Interviewer: What is the target?

Designer: A CBS domain-containing protein from Reinekea, possibly just one domain of it. The site spans strands, loops and a helical face, and the binder is a 64-residue minibinder.

Interviewer: The target sequence is: DKMLVKNIMTAKVYTVEATSSFTTMQAIFEREAFHHLLVEDQGLLLGVISDRDILKNISEQVRNDNLEFPQTLTAEDIMTTPVISVDQETPINTASILLLENNISCLPVVDADYNIDGILTWKDILRYHIYNT

The starting binder is: MARARAEAELEKGRVTLHERFYPDGRLVVRIVDRDPDPDADRELFRELMRLVEAEEEAFRRALQ

Predicted starting complex, target first:
């Protein structure tokens, strides 16, 4: 009756380590058709990076005349915090309200120890509505 | 006051915020909601990011 996050989430999520370089993240975004990366520390959720975070940081580094940023700027330097996440057993309606009311585009999905299980995006929710209603 | 109503919803215990604070001042929140109530959820979640941002900022200030 009520659908849960685990039923529609994207389980194959790309993560990077907190120390991953800007160059590494840029290459991932250029190669893949998604807009978010999760940042982990030893497998545990630490932050979120969107392609917009990448663009914002490029602008900031150029304005500050820091042209070495591709090698020195890391995931933990640019990631978004605080992070709001949910678990697999979260009802989709709850997750939808979270996304809508906080004007955010994705929810990391974690277990009680903050191990990353996946990501939920508006694309996942839309796909569910199109194919299951 | 929207913030006060959001805080009142948290006090009811229906939605639990589990917080992980990192030593450098960053906060990760995990929401647990097993008894959803859409109207109450809208009241709480509309203010949620502001509440957690304030908590993170307060934590960072306490580290200094």

How do they meet, and how are mutants judged?

Designer: The binder's third strand pairs with target Val83 and Ser85, while its helix covers Pro82, Ile84 and the helical face. Every structure and outcome here comes from computation, with no assay behind it. Each mutant is compared with the working design, the best so far.

Interviewer: Tyr22, in the binder's second strand, touches target Leu46 and hydrogen-bonds to the Leu45 backbone. What does Y22F do?

Designer: Computed binding is about unchanged, so Tyr22 stays. Phenylalanine keeps the Leu46 contact, suggesting the hydroxyl adds little.

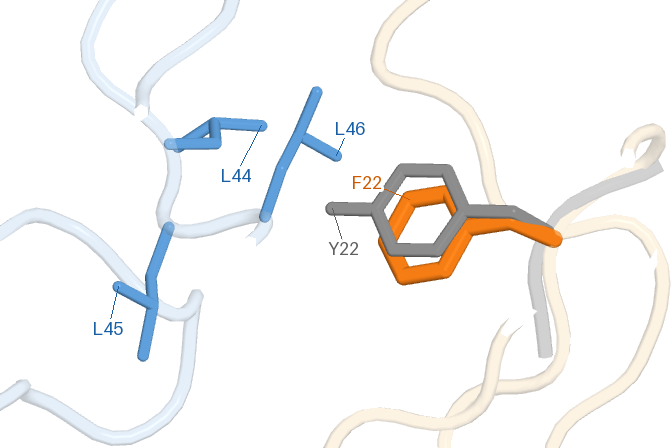
Y22F beside target Leu44, Leu45 and Leu46, with the old side chain gray, the new one orange and target residues blue. These views use one predicted model apiece and draw its polar contacts as dashes; the description keeps to bonds found in a majority of the models.

Interviewer: And F45Y? The binder's helical Phe45 rests on target Thr94, Ile97 and Leu98.

Designer: It underperforms in silico. Tyrosine keeps those contacts, but binder Asp33 loses target Thr94. A hydroxyl probably suits this largely nonpolar patch poorly.

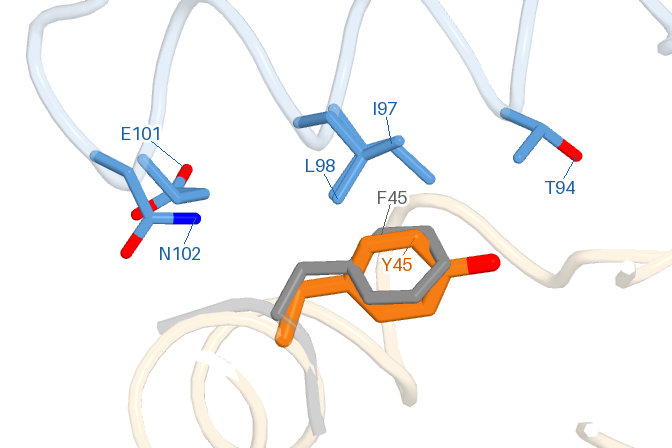
F45Y with target Thr94, Ile97 and Leu98.

Interviewer: Arg42, in the same helix, leans on target Ile97. What about R42M?

Designer: Computed binding goes down sharply, and the binder has no reliable placement. Perhaps the positive charge matters near target Glu101, though Arg42 forms no salt bridge at this stage.

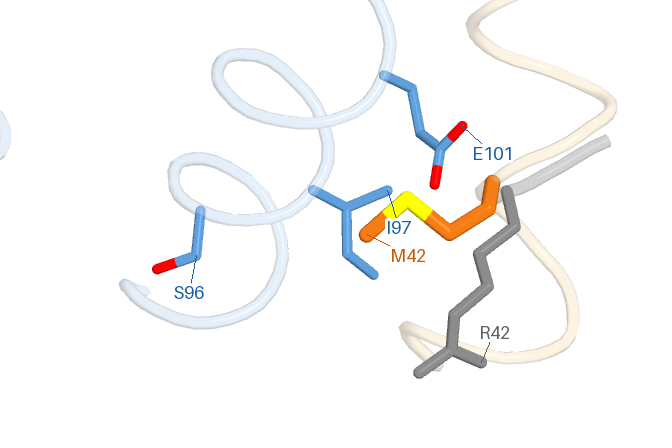
R42M near target Ile97 and Glu101.

Interviewer: Suppose R20E, Y22F and E53L come together. Binder Arg20 touches target Tyr114, Tyr22 touches Leu46, and the helix's Glu53 touches Pro82.

Designer: That mutant is predicted to destabilize the complex greatly, leaving the pose uncertain. Y22F alone is neutral, so suspicion falls on the others, possibly on the new acid near target Asp113.

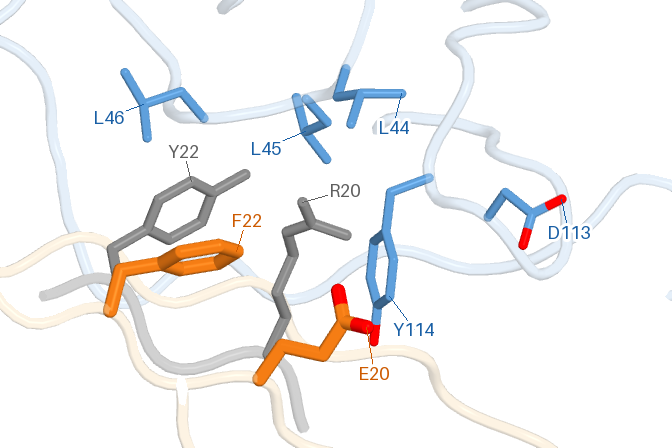
R20E and Y22F with target Leu46, Asp113 and Tyr114.

Interviewer: Binder loop residue Asp33 touches and hydrogen-bonds to target Thr94. How does D33N fare?

Designer: Computed binding goes up, and this becomes the working design. Asparagine keeps both interactions, and binder Arg20 gains a hydrogen bond to the target's Asp113 backbone. A neutral amide may be cheaper to bury than a charge.

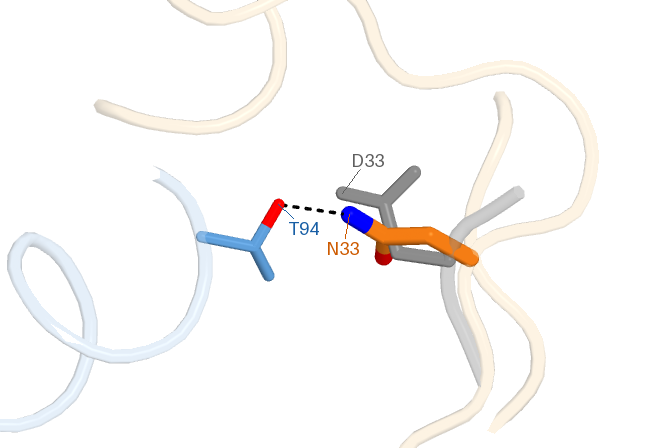
D33N beside target Thr94.

Interviewer: What of Y22L, R30W and P38S? Binder Tyr22 meets target Leu46, and Pro38 grazes Ile97. Arg30, in the third strand, lies against Val110, Ala112 and Tyr114, bonding to the Ala112 backbone.

Designer: Together they underperform badly in silico, with no dependable pose. Tryptophan may be too bulky for Arg30's place, but no substitution is isolated.

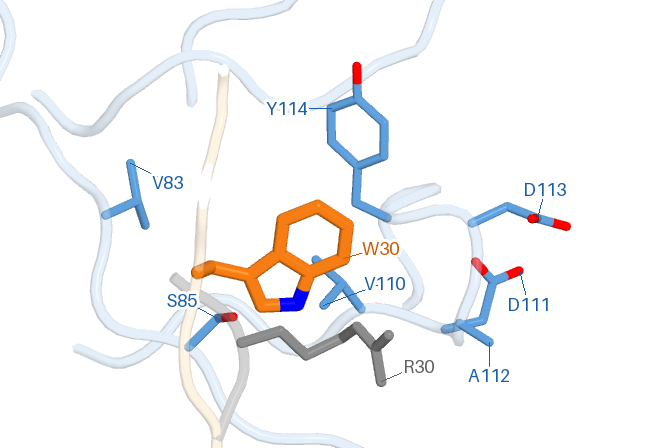
R30W among target Val110, Ala112 and Tyr114.

Interviewer: Take M1L, R20L and L48H. Binder Met1 brushes target Asp41 and Glu76, Arg20 contacts Asp113 and Tyr114, and the helix's Leu48 touches Ile84.

Designer: Computed binding goes down steeply, and the docking is unresolved. Losing the arginine or putting polar histidine against target Ile84 could each contribute.

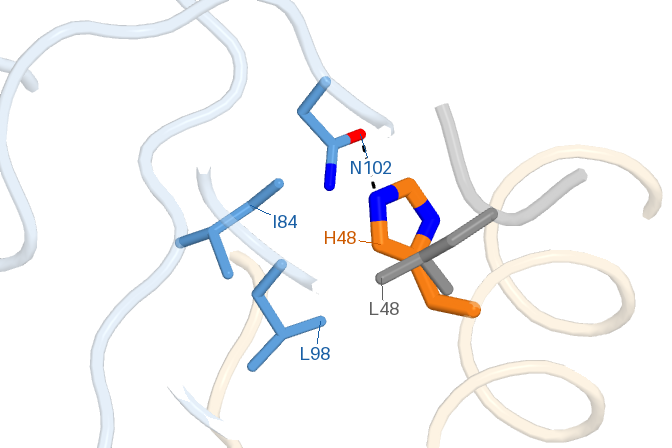
L48H near target Ile84, Leu98 and Asn102.

Interviewer: Glu56, late in the binder's helix, hydrogen-bonds to target Thr81 and touches Pro82. What happens with E56D?

Designer: It is predicted to destabilize the complex severely. Aspartate still touches Pro82 but loses Thr81. The charge is the same, so reach is the likely problem.

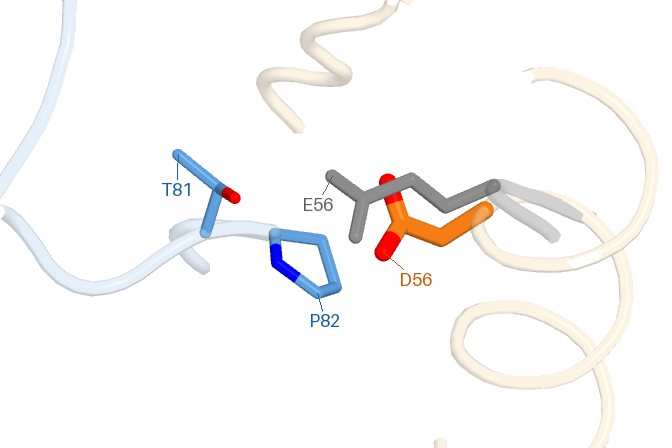
E56D with target Thr81 and Pro82.

Interviewer: And V28A? Val28, in the binder's third strand, nestles among target Leu45, Leu46, Val83 and Tyr114.

Designer: Computed binding goes down. Of those partners alanine keeps only Tyr114, probably leaving a hydrophobic pocket underfilled.

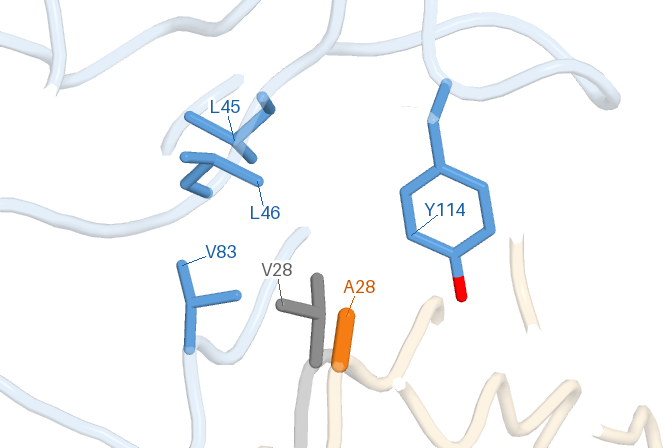
V28A among target Leu45, Leu46, Val83 and Tyr114.

Interviewer: Binder Glu53 sits against target Pro82. What does E53I change?

Designer: In silico it performs about the same, so Glu53 stays. Isoleucine also touches Pro82, suggesting this contact needs no charge.

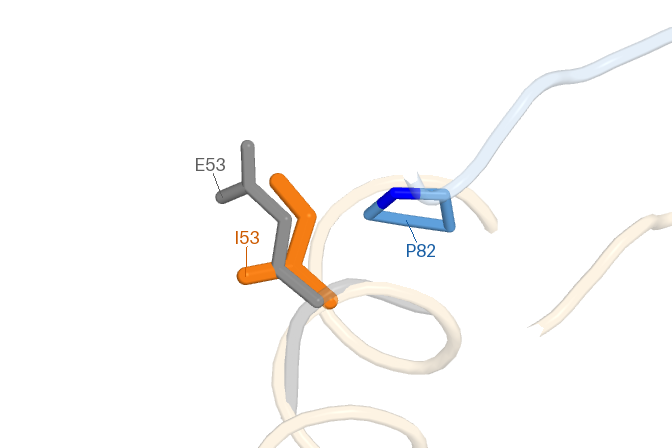
E53I beside target Pro82.

Interviewer: Consider A2I, L27F and E56V. The binder's Ala2 backbone bonds to target Asp41, Leu27 touches Pro82 and pairs with Val83, and Glu56 holds Thr81.

Designer: The mutant underperforms by a wide margin in silico. Ile2 and Val56 make no lasting target contact, and Phe27 keeps Pro82 but loses the backbone pairing. Any of these losses might be responsible.

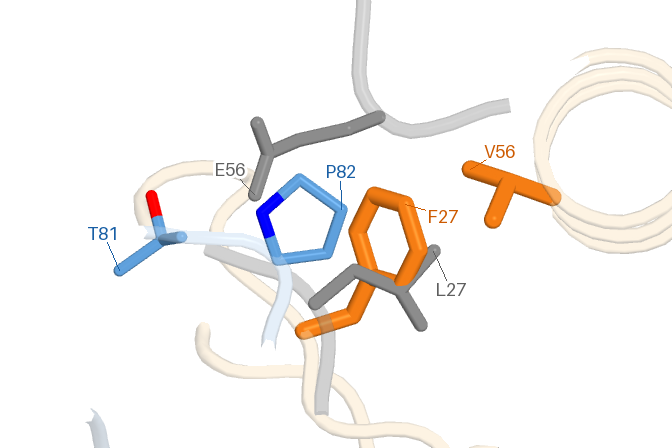
L27F and E56V with target Thr81 and Pro82.

Interviewer: What about V28N, at the binder valine among target Leu45, Leu46, Val83 and Tyr114?

Designer: The prediction is that it destabilizes the complex. Asparagine hydrogen-bonds to the backbones of both leucines but stops packing against them. As with alanine, lost nonpolar contact is the likely cost.

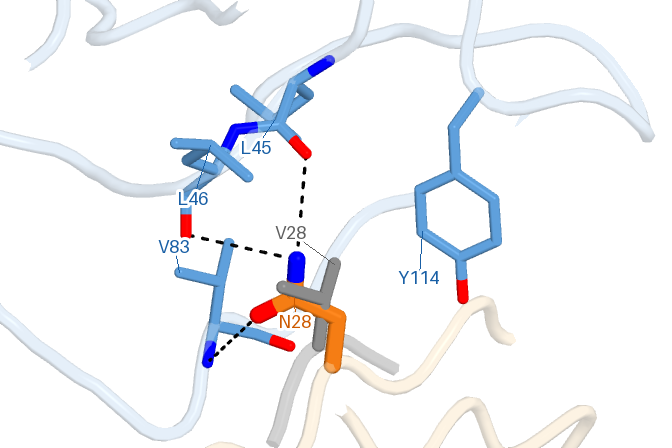
V28N with target Leu45, Leu46, Val83 and Tyr114.

Interviewer: Arg20, in the binder's second strand, lies on target Tyr114 and bonds to the Asp113 backbone. How does R20F do?

Designer: It underperforms in silico. Phenylalanine keeps Tyr114 but cannot make the hydrogen bond. A long, positive side chain may better suit this acidic neighborhood.

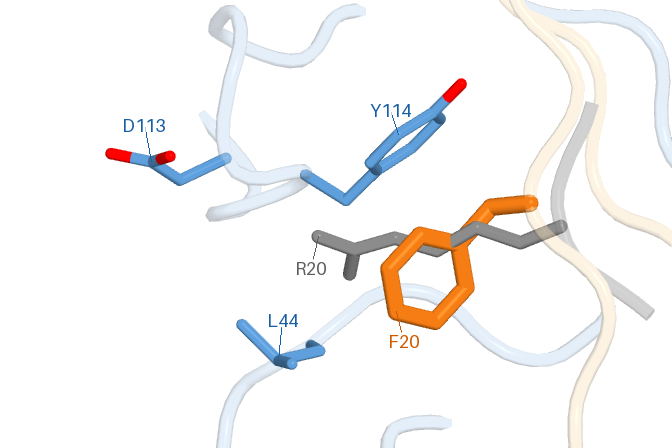
R20F near target Asp113 and Tyr114.

Interviewer: Binder Ala2 meets target Asp41 through its backbone. What comes of A2R?

Designer: It is predicted to stabilize the complex and joins the working design. Arginine keeps that bond, packs against Asp41 and takes over binder Arg26's salt bridge to target Glu76. Binder Met1 also settles on target Gln42 and Leu44. The charge plausibly anchors the N-terminus to this acidic patch.

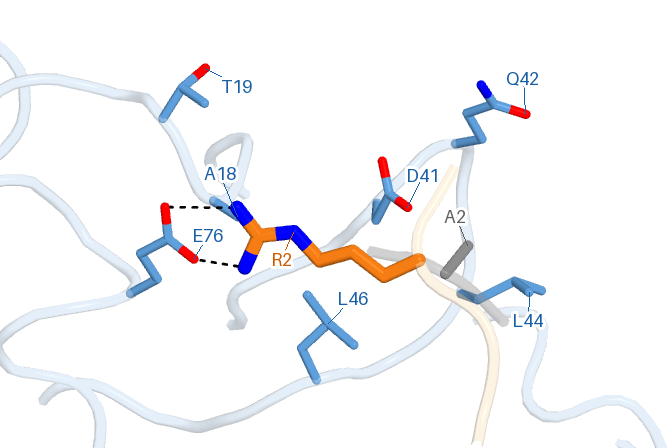
A2R with target Asp41, Gln42, Leu44 and Glu76.

Interviewer: And L27V? Binder Leu27 touches target Pro82 and pairs with the Val83 backbone.

Designer: Computed binding goes down. The pairing survives, but the Pro82 contact disappears, presumably because valine is too short.

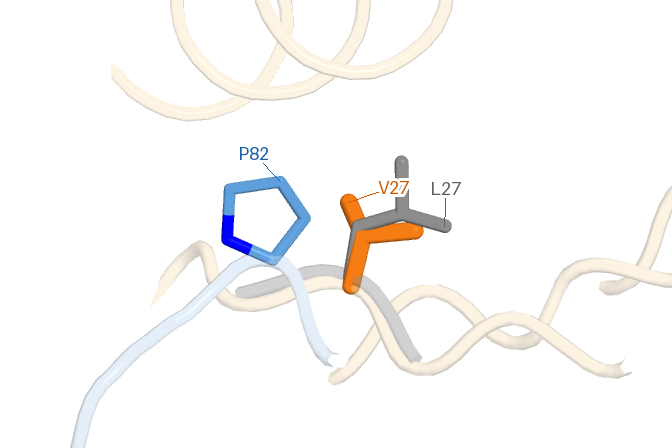
L27V beside target Pro82.

Interviewer: What about P36D, E53Y and E56H? The binder's loop residue Pro36 skims target Pro91 and Thr94, Glu53 touches Pro82, and Glu56 contacts Thr81 and Pro82.

Designer: This mutant outperforms the working design in silico and replaces it. Asp36 forms a salt bridge with target Lys2, touches Pro91 and hydrogen-bonds to Asn93. Tyr53 keeps Pro82 and adds a hydrogen bond to target Asn102, while His56 preserves glutamate's contacts. The added polar interactions probably help, but the credit cannot be divided.

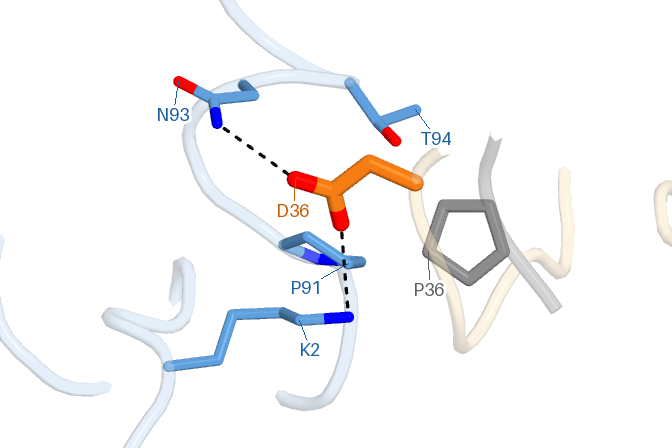
P36D with target Lys2, Pro91 and Asn93.

Interviewer: Binder Arg20 now just rests on target Tyr114. What does R20H do?

Designer: It is predicted to destabilize the complex, so arginine stays. Histidine keeps the contact and even hydrogen-bonds to Tyr114, so local contacts don't explain the drop. As with phenylalanine, losing length or charge may matter.

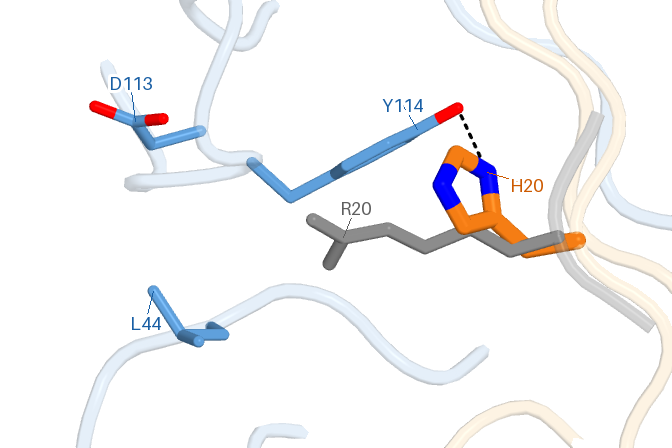
R20H near target Asp113 and Tyr114.

Interviewer: Which design is best overall?

Designer: The one carrying A2R, D33N, P36D, E53Y and E56H. It far outperforms the start in silico, with a confidently predicted interface.

Its sequence is: MRRARAEAELEKGRVTLHERFYPDGRLVVRIVNRDDDPDADRELFRELMRLVYAEHEAFRRALQ

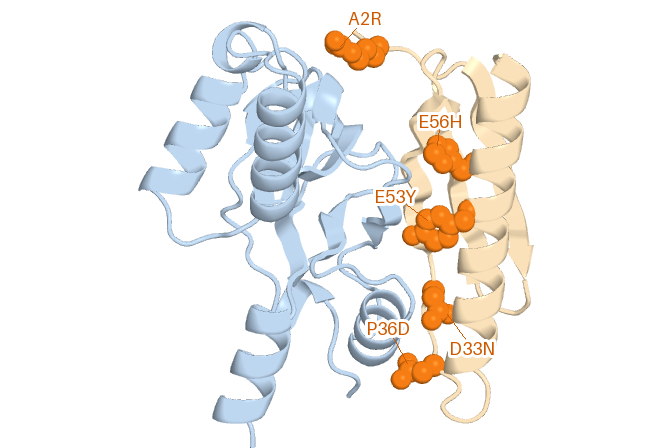
The final complex, with the target pale blue, the binder pale orange and side chains that differ from the start as orange spheres.

Interviewer: So what does this target want from a binder?

Designer: The predictions favor a strand paired with target Val83 and Ser85 through binder residues 27, 29 and 31, supported by nonpolar side chains: Leu27 reaching target Pro82, Val28 against Leu45, Leu46 and Tyr114, and Phe45 on Thr94, Ile97 and Leu98.

Around that core, they favor binder arginines at 2, 20 and 42, near target Glu76, Asp113 and Glu101 respectively, and neutral Asn33 on Thr94. Binder position 56 seems to need a side chain that can reach and hydrogen-bond to target Thr81. Asp36, Tyr53 and His56 are favored as a set. Binder position 22 tolerates phenylalanine, and 53 tolerates isoleucine.

They argue against shortening binder residues 27, 28 or 56, adding polar groups at 28 or 45, and giving up the arginines at 20 and 42.